Biochemist: A tryptophan sits on a helix of our target, a DUF4406 domain-containing protein, at a site that also takes in strand and loop residues. The binder is a nanobody, numbered sequentially rather than by an antibody scheme.

Target: MIKLDPTKMYYLSHPCTSMGTMAENKNHEQECADDILGSQEGVSYRSRPWKNKIKLVRPLTLIPECMPGYEAMKRCMLILASCDAIVMCGDWKQSEGCKMELQAAKANGLEVLYYEQVVKD

Starting nanobody: EVQLVESGGGLVQPGGSLRLSCAASGFTEDYAMMSWVRQAPGKGLEWIGRINSGGSIKYNPSLQSLVTISRDNSKNTLYLQMNSLRAEDTATYYCARLSYEMGKPKDYWGQGTTVTVSS

In silico complex, binder last:
Amino acid sequence: MIKLDPTKMYYLSHPCTSMGTMAENKNHEQECADDILGSQEGVSYRSRPWKNKIKLVRPLTLIPECMPGYEAMKRCMLILASCDAIVMCGDWKQSEGCKMELQAAKANGLEVLYYEQVVKD
Amino acid sequence: EVQLVESGGGLVQPGGSLRLSCAASGFTEDYAMMSWVRQAPGKGLEWIGRINSGGSIKYNPSLQSLVTISRDNSKNTLYLQMNSLRAEDTATYYCARLSYEMGKPKDYWGQGTTVTVSS
């Protein structure tokens, strides 16, 4: 398991609508986030001081649902550029949005990580 | 109530310098990623750079020689120093903050401060 750095920001890339309903994808994305934090910080991750917490940037919960898709994508690209790494989660290979985020992350020099590398068995 | 307030914009001659400030208030977390973004008239948003919670700074490579980002944690203020300004640097400059509140990231933007570089 790769250890994440609490001084860095990790962009969590997960399908939104291409692989089921938005509600289903938000629930699965929440499970991925919980698995990552549980693996990295253990059972006490919710009680830890902010400086010691792993910072996951989660666009599915960050961007308002009422925002137009083109505006949402522009906002996500700015946030992604500012992050240190991207974590590819869910069926991202089947998602055009996730593939676009991966290409943007590479172009901006982000570290590329995959869910399986950052969670415990 | 949380706020980001940019200041320091104005009219400057080509070749001049300007320091922008972004005062953050009302945030309960001390750790956030703070960014500068600009928008020239009729253009899209252009990312300038950011400072993360650990103090690491990252710049847009095309702007790196023109700008310096710094932070004063005692004043909860982010700075953007701009030098050798040209007409193409005319833009509205925004401060953005990605904060964690109750374990969730939240994205905040200021209203912007306008820089006009006029020959």

How should I read the outcomes?

Structural biologist: Every structure and outcome reflects a computed picture of the interface, and none is a laboratory measurement. Each candidate is compared with the reference, the best design so far.

Biochemist: In CDR3, Asp107 touches target Leu62 and forms a salt bridge with target Arg75. What does D107Q do?

Structural biologist: It is predicted to be neutral, so the reference stays. Gln107 rests against target Ile79 instead, which may offset the lost contacts.

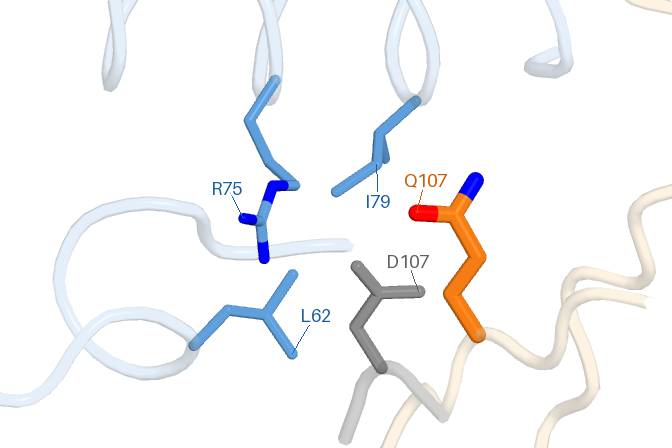
D107Q is shown with the old side chain gray, the new one orange, and target Leu62, Arg75 and Ile79 blue. Only one of the repeated predictions is pictured each time, with dashes for its possible hydrogen bonds; a bond that most other predictions lack is treated as absent in the text.

Biochemist: And replacing that aspartate with an aromatic residue, D107Y?

Structural biologist: Predicted affinity is higher, and this becomes the reference. Tyr107 also meets target Ile79, while binder Ser35 loses its hydrogen bond to target Ser82. A ring probably covers the hydrophobic isoleucine better than glutamine does.

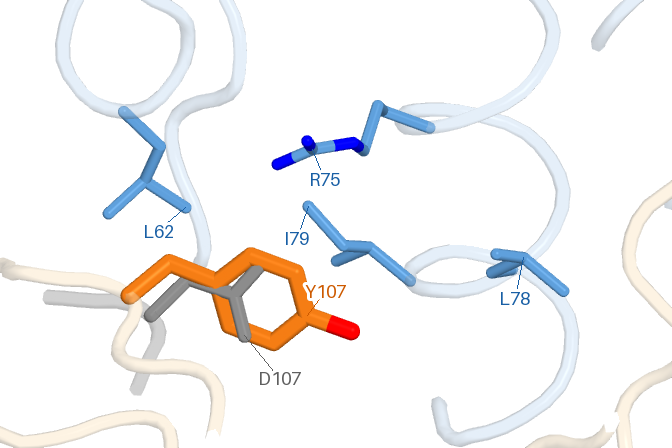
D107Y is shown beside target Leu62, Arg75, Leu78 and Ile79.

Biochemist: Lys58 in CDR2 hydrogen-bonds to the target backbone at Ala81 and Cys83. How does K58A fare?

Structural biologist: It is predicted to be strongly deleterious. Ala58 makes no lasting contact, the pose shifts, and binder Trp47 and Arg50 lose their hydrogen bonds to target Ser82. The lysine seems to hold this region in register.

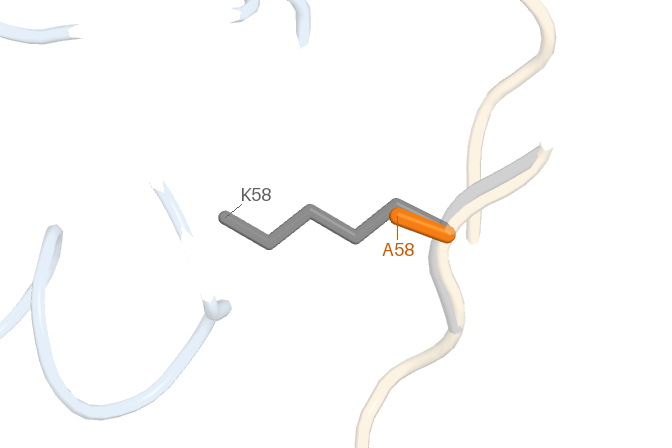
K58A is shown with the old binder laid onto the new pose.

Biochemist: Also in CDR2, Arg50 lies against target Ser82, hydrogen-bonds to its backbone and forms a salt bridge with target Asp84. What about R50H?

Structural biologist: Predicted affinity is much lower, and the nanobody cannot be placed reliably. Histidine is shorter and mostly uncharged, so it probably cannot sustain those interactions.

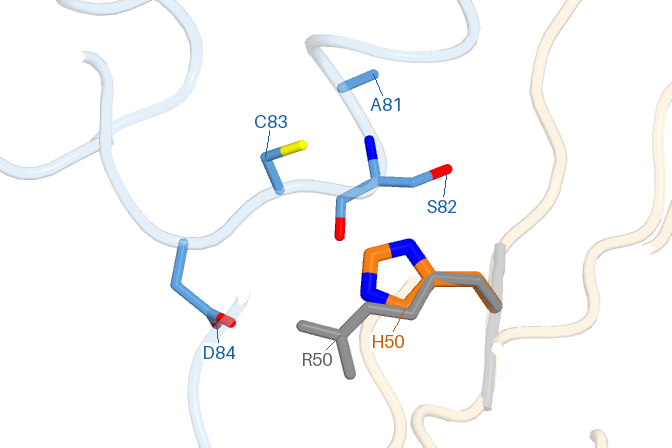
R50H is laid onto the reference pose, beside target Ala81, Ser82, Cys83 and Asp84.

Biochemist: Met33 in CDR1 contacts target Met9 and Ser82. What happens with M33W?

Structural biologist: This replacement is predicted to be deleterious. Trp33 touches target Thr7, Lys8 and Met9 and hydrogen-bonds to Asp84, but binder Asn52 loses its bond to the target's Thr7 backbone. Accommodating the bulky indole may cost more than its contacts return.

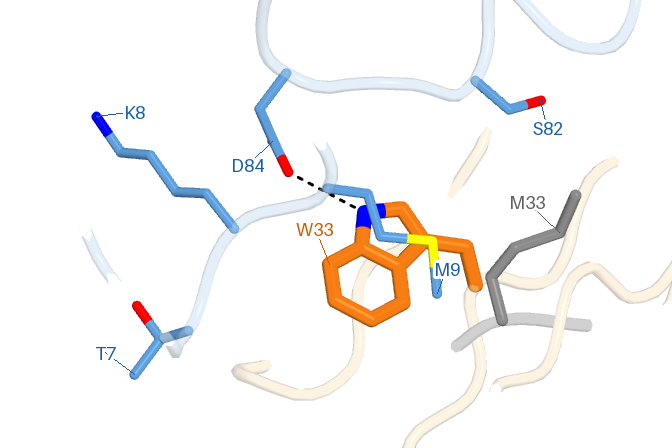
M33W is shown with target Thr7, Lys8, Met9, Ser82 and Asp84.

Biochemist: Back at binder Arg50, the partner of target Ser82 and Asp84, what does R50Q give?

Structural biologist: Far lower predicted affinity, with no dependable binding arrangement. Glutamine can donate hydrogen bonds, but likely lacks the necessary charge and reach.

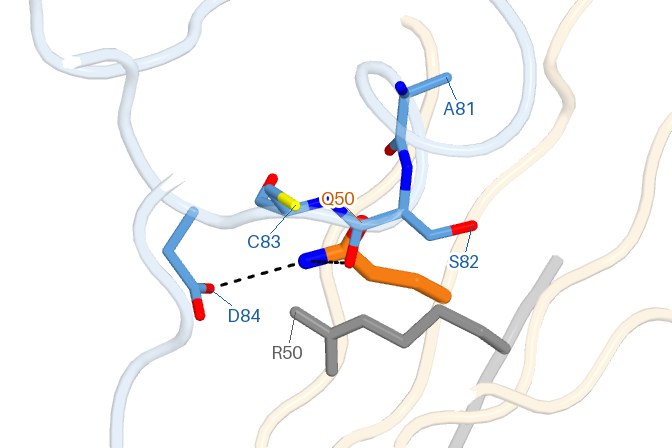
R50Q is shown near target Ala81, Ser82, Cys83 and Asp84.

Biochemist: Glu29 in CDR1 has no persistent target contact in this reference. How about E29W?

Structural biologist: It is predicted to be highly deleterious. Trp29 finds no stable partner either. Binder Tyr31 gains contact with target Lys51, and binder Asn52 loses its bond to target Thr7, but these changes hardly explain so large an effect.

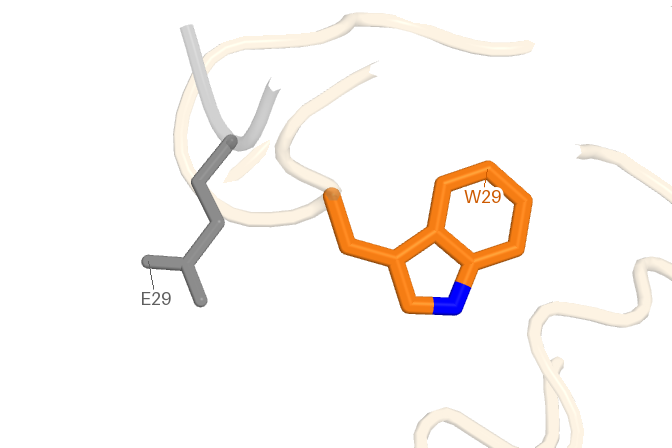
E29W is shown with the old binder superimposed on the new pose.

Biochemist: Asn52 in CDR2 makes that hydrogen bond to the target's Thr7 backbone. What follows from N52D?

Structural biologist: Predicted affinity is lower. Asp52 only grazes Thr7, perhaps because a carboxylate cannot donate a hydrogen bond as the amide can.

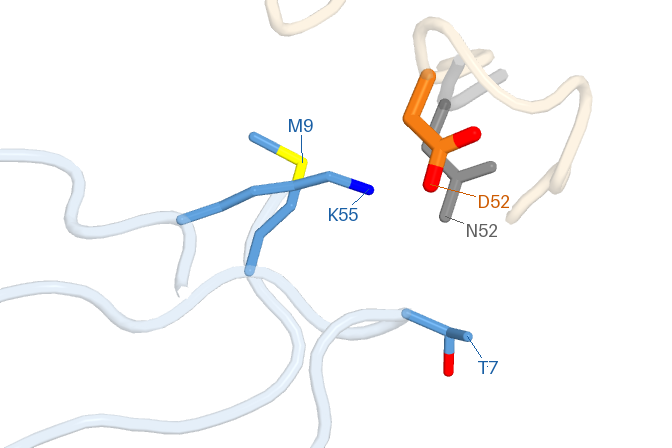
N52D is shown with target Thr7, Met9 and Lys55.

Biochemist: Tyr100 in CDR3 leans on the target's tryptophan, Trp50, and hydrogen-bonds to the backbone of target Leu56. What of Y100N?

Structural biologist: That is predicted to be neutral and is not kept. Asn100 still touches the tryptophan, which binder Glu29 now contacts and hydrogen-bonds to, while binder Pro105 leaves target Leu62. Gains and losses may cancel.

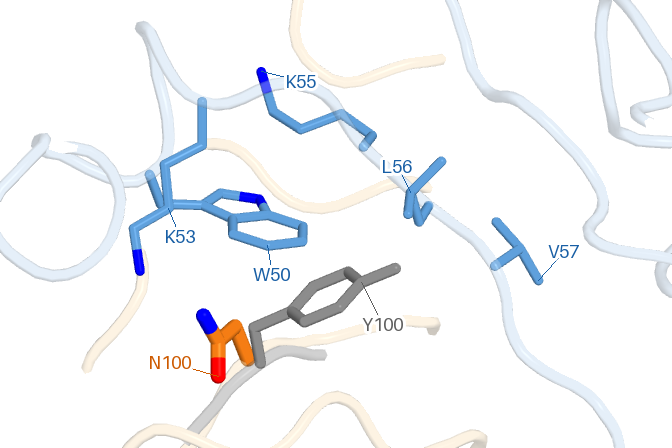
Y100N is shown among target Trp50, Lys53, Lys55, Leu56 and Val57.

Biochemist: R50Y puts a ring where the binder's arginine meets target Ser82 and Asp84. How does it compare?

Structural biologist: Its predicted affinity is far lower, and no convincing pose emerges. As with histidine and glutamine, the loss of a long, positively charged side chain is the likely cause.

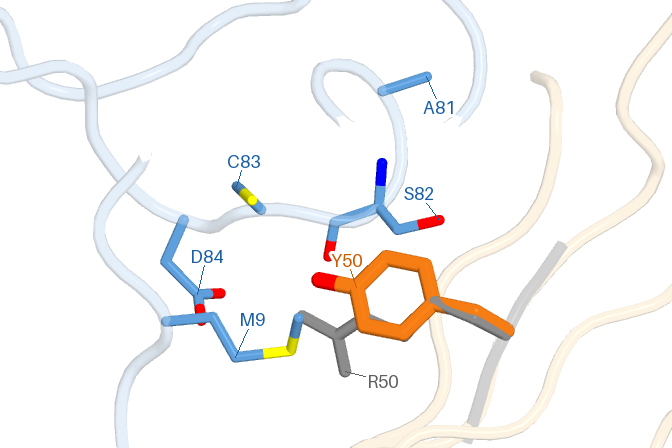
R50Y is laid onto the reference pose, near target Met9, Ala81, Ser82, Cys83 and Asp84.

Biochemist: Asp30 in CDR1 touches target Trp50. And D30V?

Structural biologist: Predicted affinity is essentially unchanged, so Asp30 stays. Val30 has no consistent contact with the target, suggesting that the aspartate's contact contributes little.

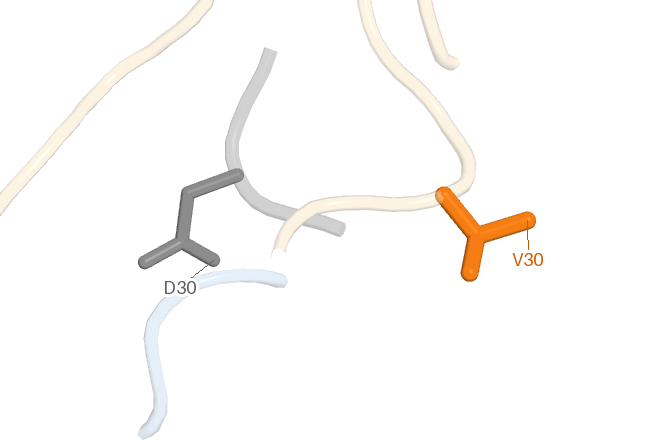
D30V is shown with the old binder overlaid on the new pose.

Biochemist: Binder Tyr107 rests on target Ile79. What does removing its hydroxyl with Y107F do?

Structural biologist: The replacement is predicted to be deleterious. Phe107 keeps the Ile79 contact, while binder Asn52 loses its bond to target Thr7. The hydroxyl appears to matter, though the contacts do not show why.

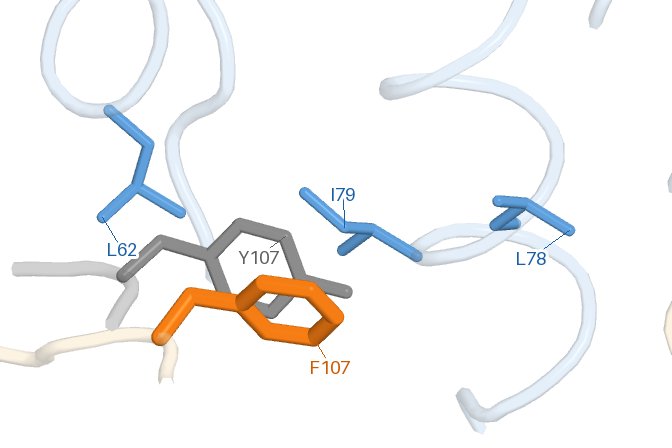
Y107F is shown beside target Leu62, Leu78 and Ile79.

Biochemist: Pro105 in CDR3 sits against target Leu62. What about P105I?

Structural biologist: It is predicted to be beneficial and joins Tyr107 in the reference. Ile105 contacts Val57 on a target strand. Binder Leu98 moves from target Val57 and Leu62 to Ile79, and binder Tyr31 takes over from Asn52 in bonding to the target's Thr7 backbone. A larger hydrophobic side chain, free of proline's backbone constraint, may let the loops settle differently.

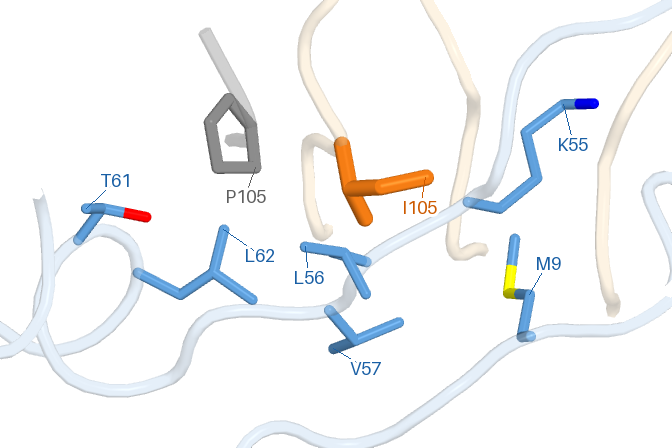
P105I is shown with target Met9, Lys55, Leu56, Val57 and Leu62.

Biochemist: Binder Met33 still touches target Met9 and Ser82. How does M33F come out?

Structural biologist: Predicted affinity is higher, making this candidate the reference. Phe33 lies against target Met9 and Asp84, and binder Tyr31 adds a hydrogen bond to the backbone of target Lys8. A phenyl ring may fit where an indole is too large, although the tryptophan candidate has a different background.

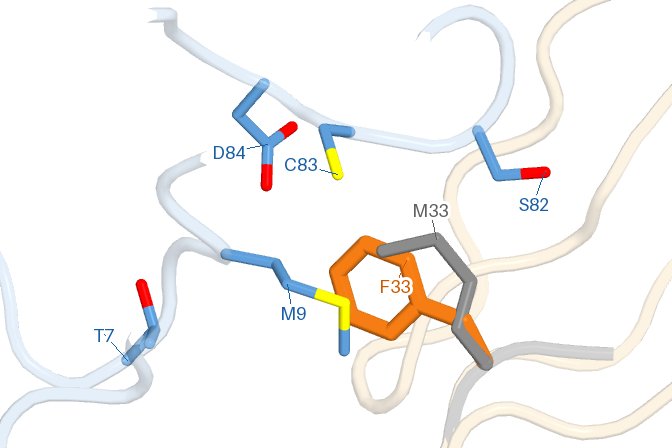
M33F is shown with target Thr7, Met9, Ser82, Cys83 and Asp84.

Biochemist: Binder Ile105 now contacts target Met9, Lys55, Leu56 and Val57. What happens on reverting it with I105P?

Structural biologist: That is predicted to be strongly deleterious. Pro105 returns to target Leu62, and binder Tyr31 loses its bonds to target Thr7 and Lys8. Binder Phe33 and Arg50 gain some contacts, apparently without compensating. The isoleucine seems to help position CDR1 as well as covering the strand.

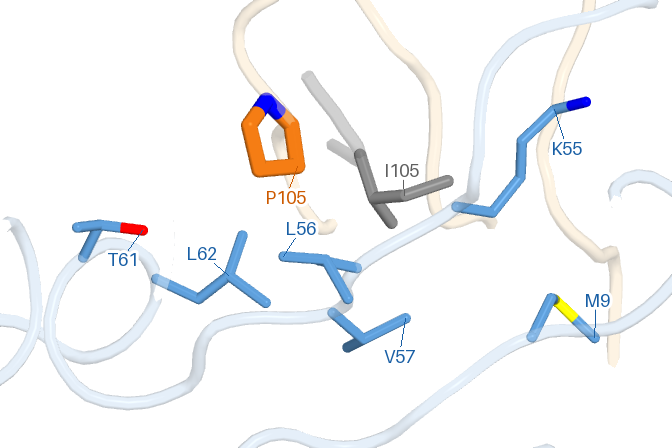
I105P is shown near target Met9, Lys55, Leu56, Val57 and Leu62.

Biochemist: In this reference, binder Arg50 still engages target Ser82 and Asp84. What does R50Q do here?

Structural biologist: Predicted affinity is again much lower, with no reliable placement. The replacements elsewhere do not appear to relieve the need for arginine.

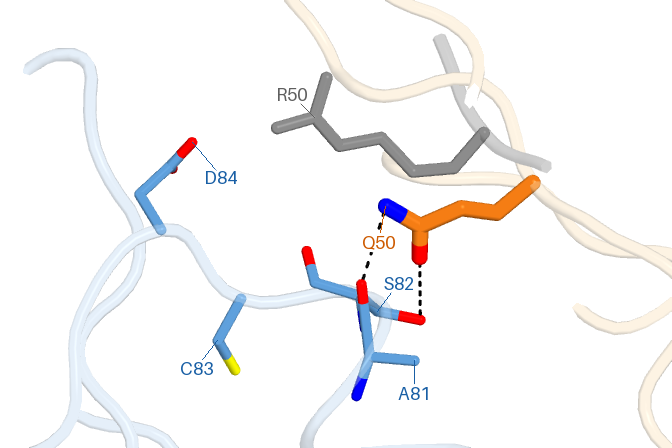
R50Q is shown beside target Ala81, Ser82, Cys83 and Asp84.

Biochemist: And I105T, where the binder's isoleucine covers target Met9 and Lys55 through Val57?

Structural biologist: It is predicted to be deleterious. The pose shifts, Thr105 meets target Leu62 instead, and binder Tyr31 loses its bonds to target Thr7 and Lys8. Threonine is branched like isoleucine but smaller and polar, so hydrophobic bulk probably matters beyond simply avoiding proline.

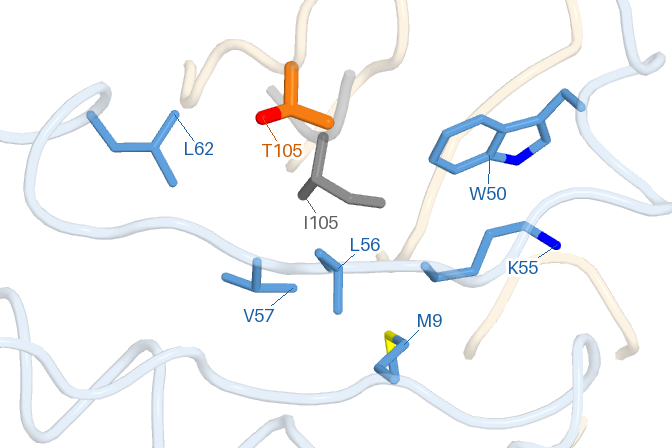
I105T is shown with target Met9, Trp50, Lys55, Leu56, Val57 and Leu62.

Biochemist: Which candidate is best overall?

Structural biologist: The one carrying M33F+P105I+D107Y. Its predicted affinity is far higher than the starting nanobody's, and its interface is modelled with confidence.

Its sequence: EVQLVESGGGLVQPGGSLRLSCAASGFTEDYAFMSWVRQAPGKGLEWIGRINSGGSIKYNPSLQSLVTISRDNSKNTLYLQMNSLRAEDTATYYCARLSYEMGKIKYYWGQGTTVTVSS

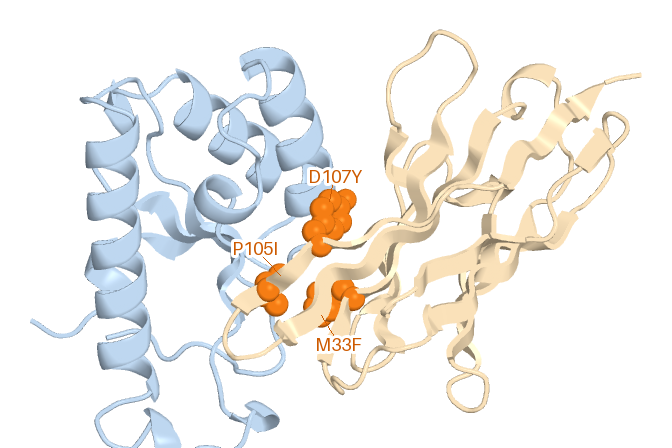
The whole final complex is shown with the target pale blue, the binder pale orange and the side chains that differ from the start as orange spheres.

Biochemist: So what does this target want from a binder?

Structural biologist: The predictions favor long, positive side chains in CDR2: Arg50 for target Ser82 and Asp84, and Lys58 for the target backbone, at Ala81 and Asn108 in the final complex. They also favor phenylalanine at binder position 33 against target Met9, isoleucine at 105 across target Met9 and Lys55 through Val57, and tyrosine at 107 on target Ile79.

Around these, binder Tyr31 bonds to the target backbone at Thr7 and Lys8. In the framework, Val37, Leu45 and Trp109 cover target Leu78, and Trp47 meets target Ala81 and Ser82, though no candidate varies these binder residues. Binder positions 30 and 100, near target Trp50, each tolerate the one replacement examined.

On the binder, the predictions argue against replacing Arg50, trimming Lys58 to alanine, or placing tryptophan at 29 or 33, aspartate at 52, proline or threonine at 105, or phenylalanine at 107.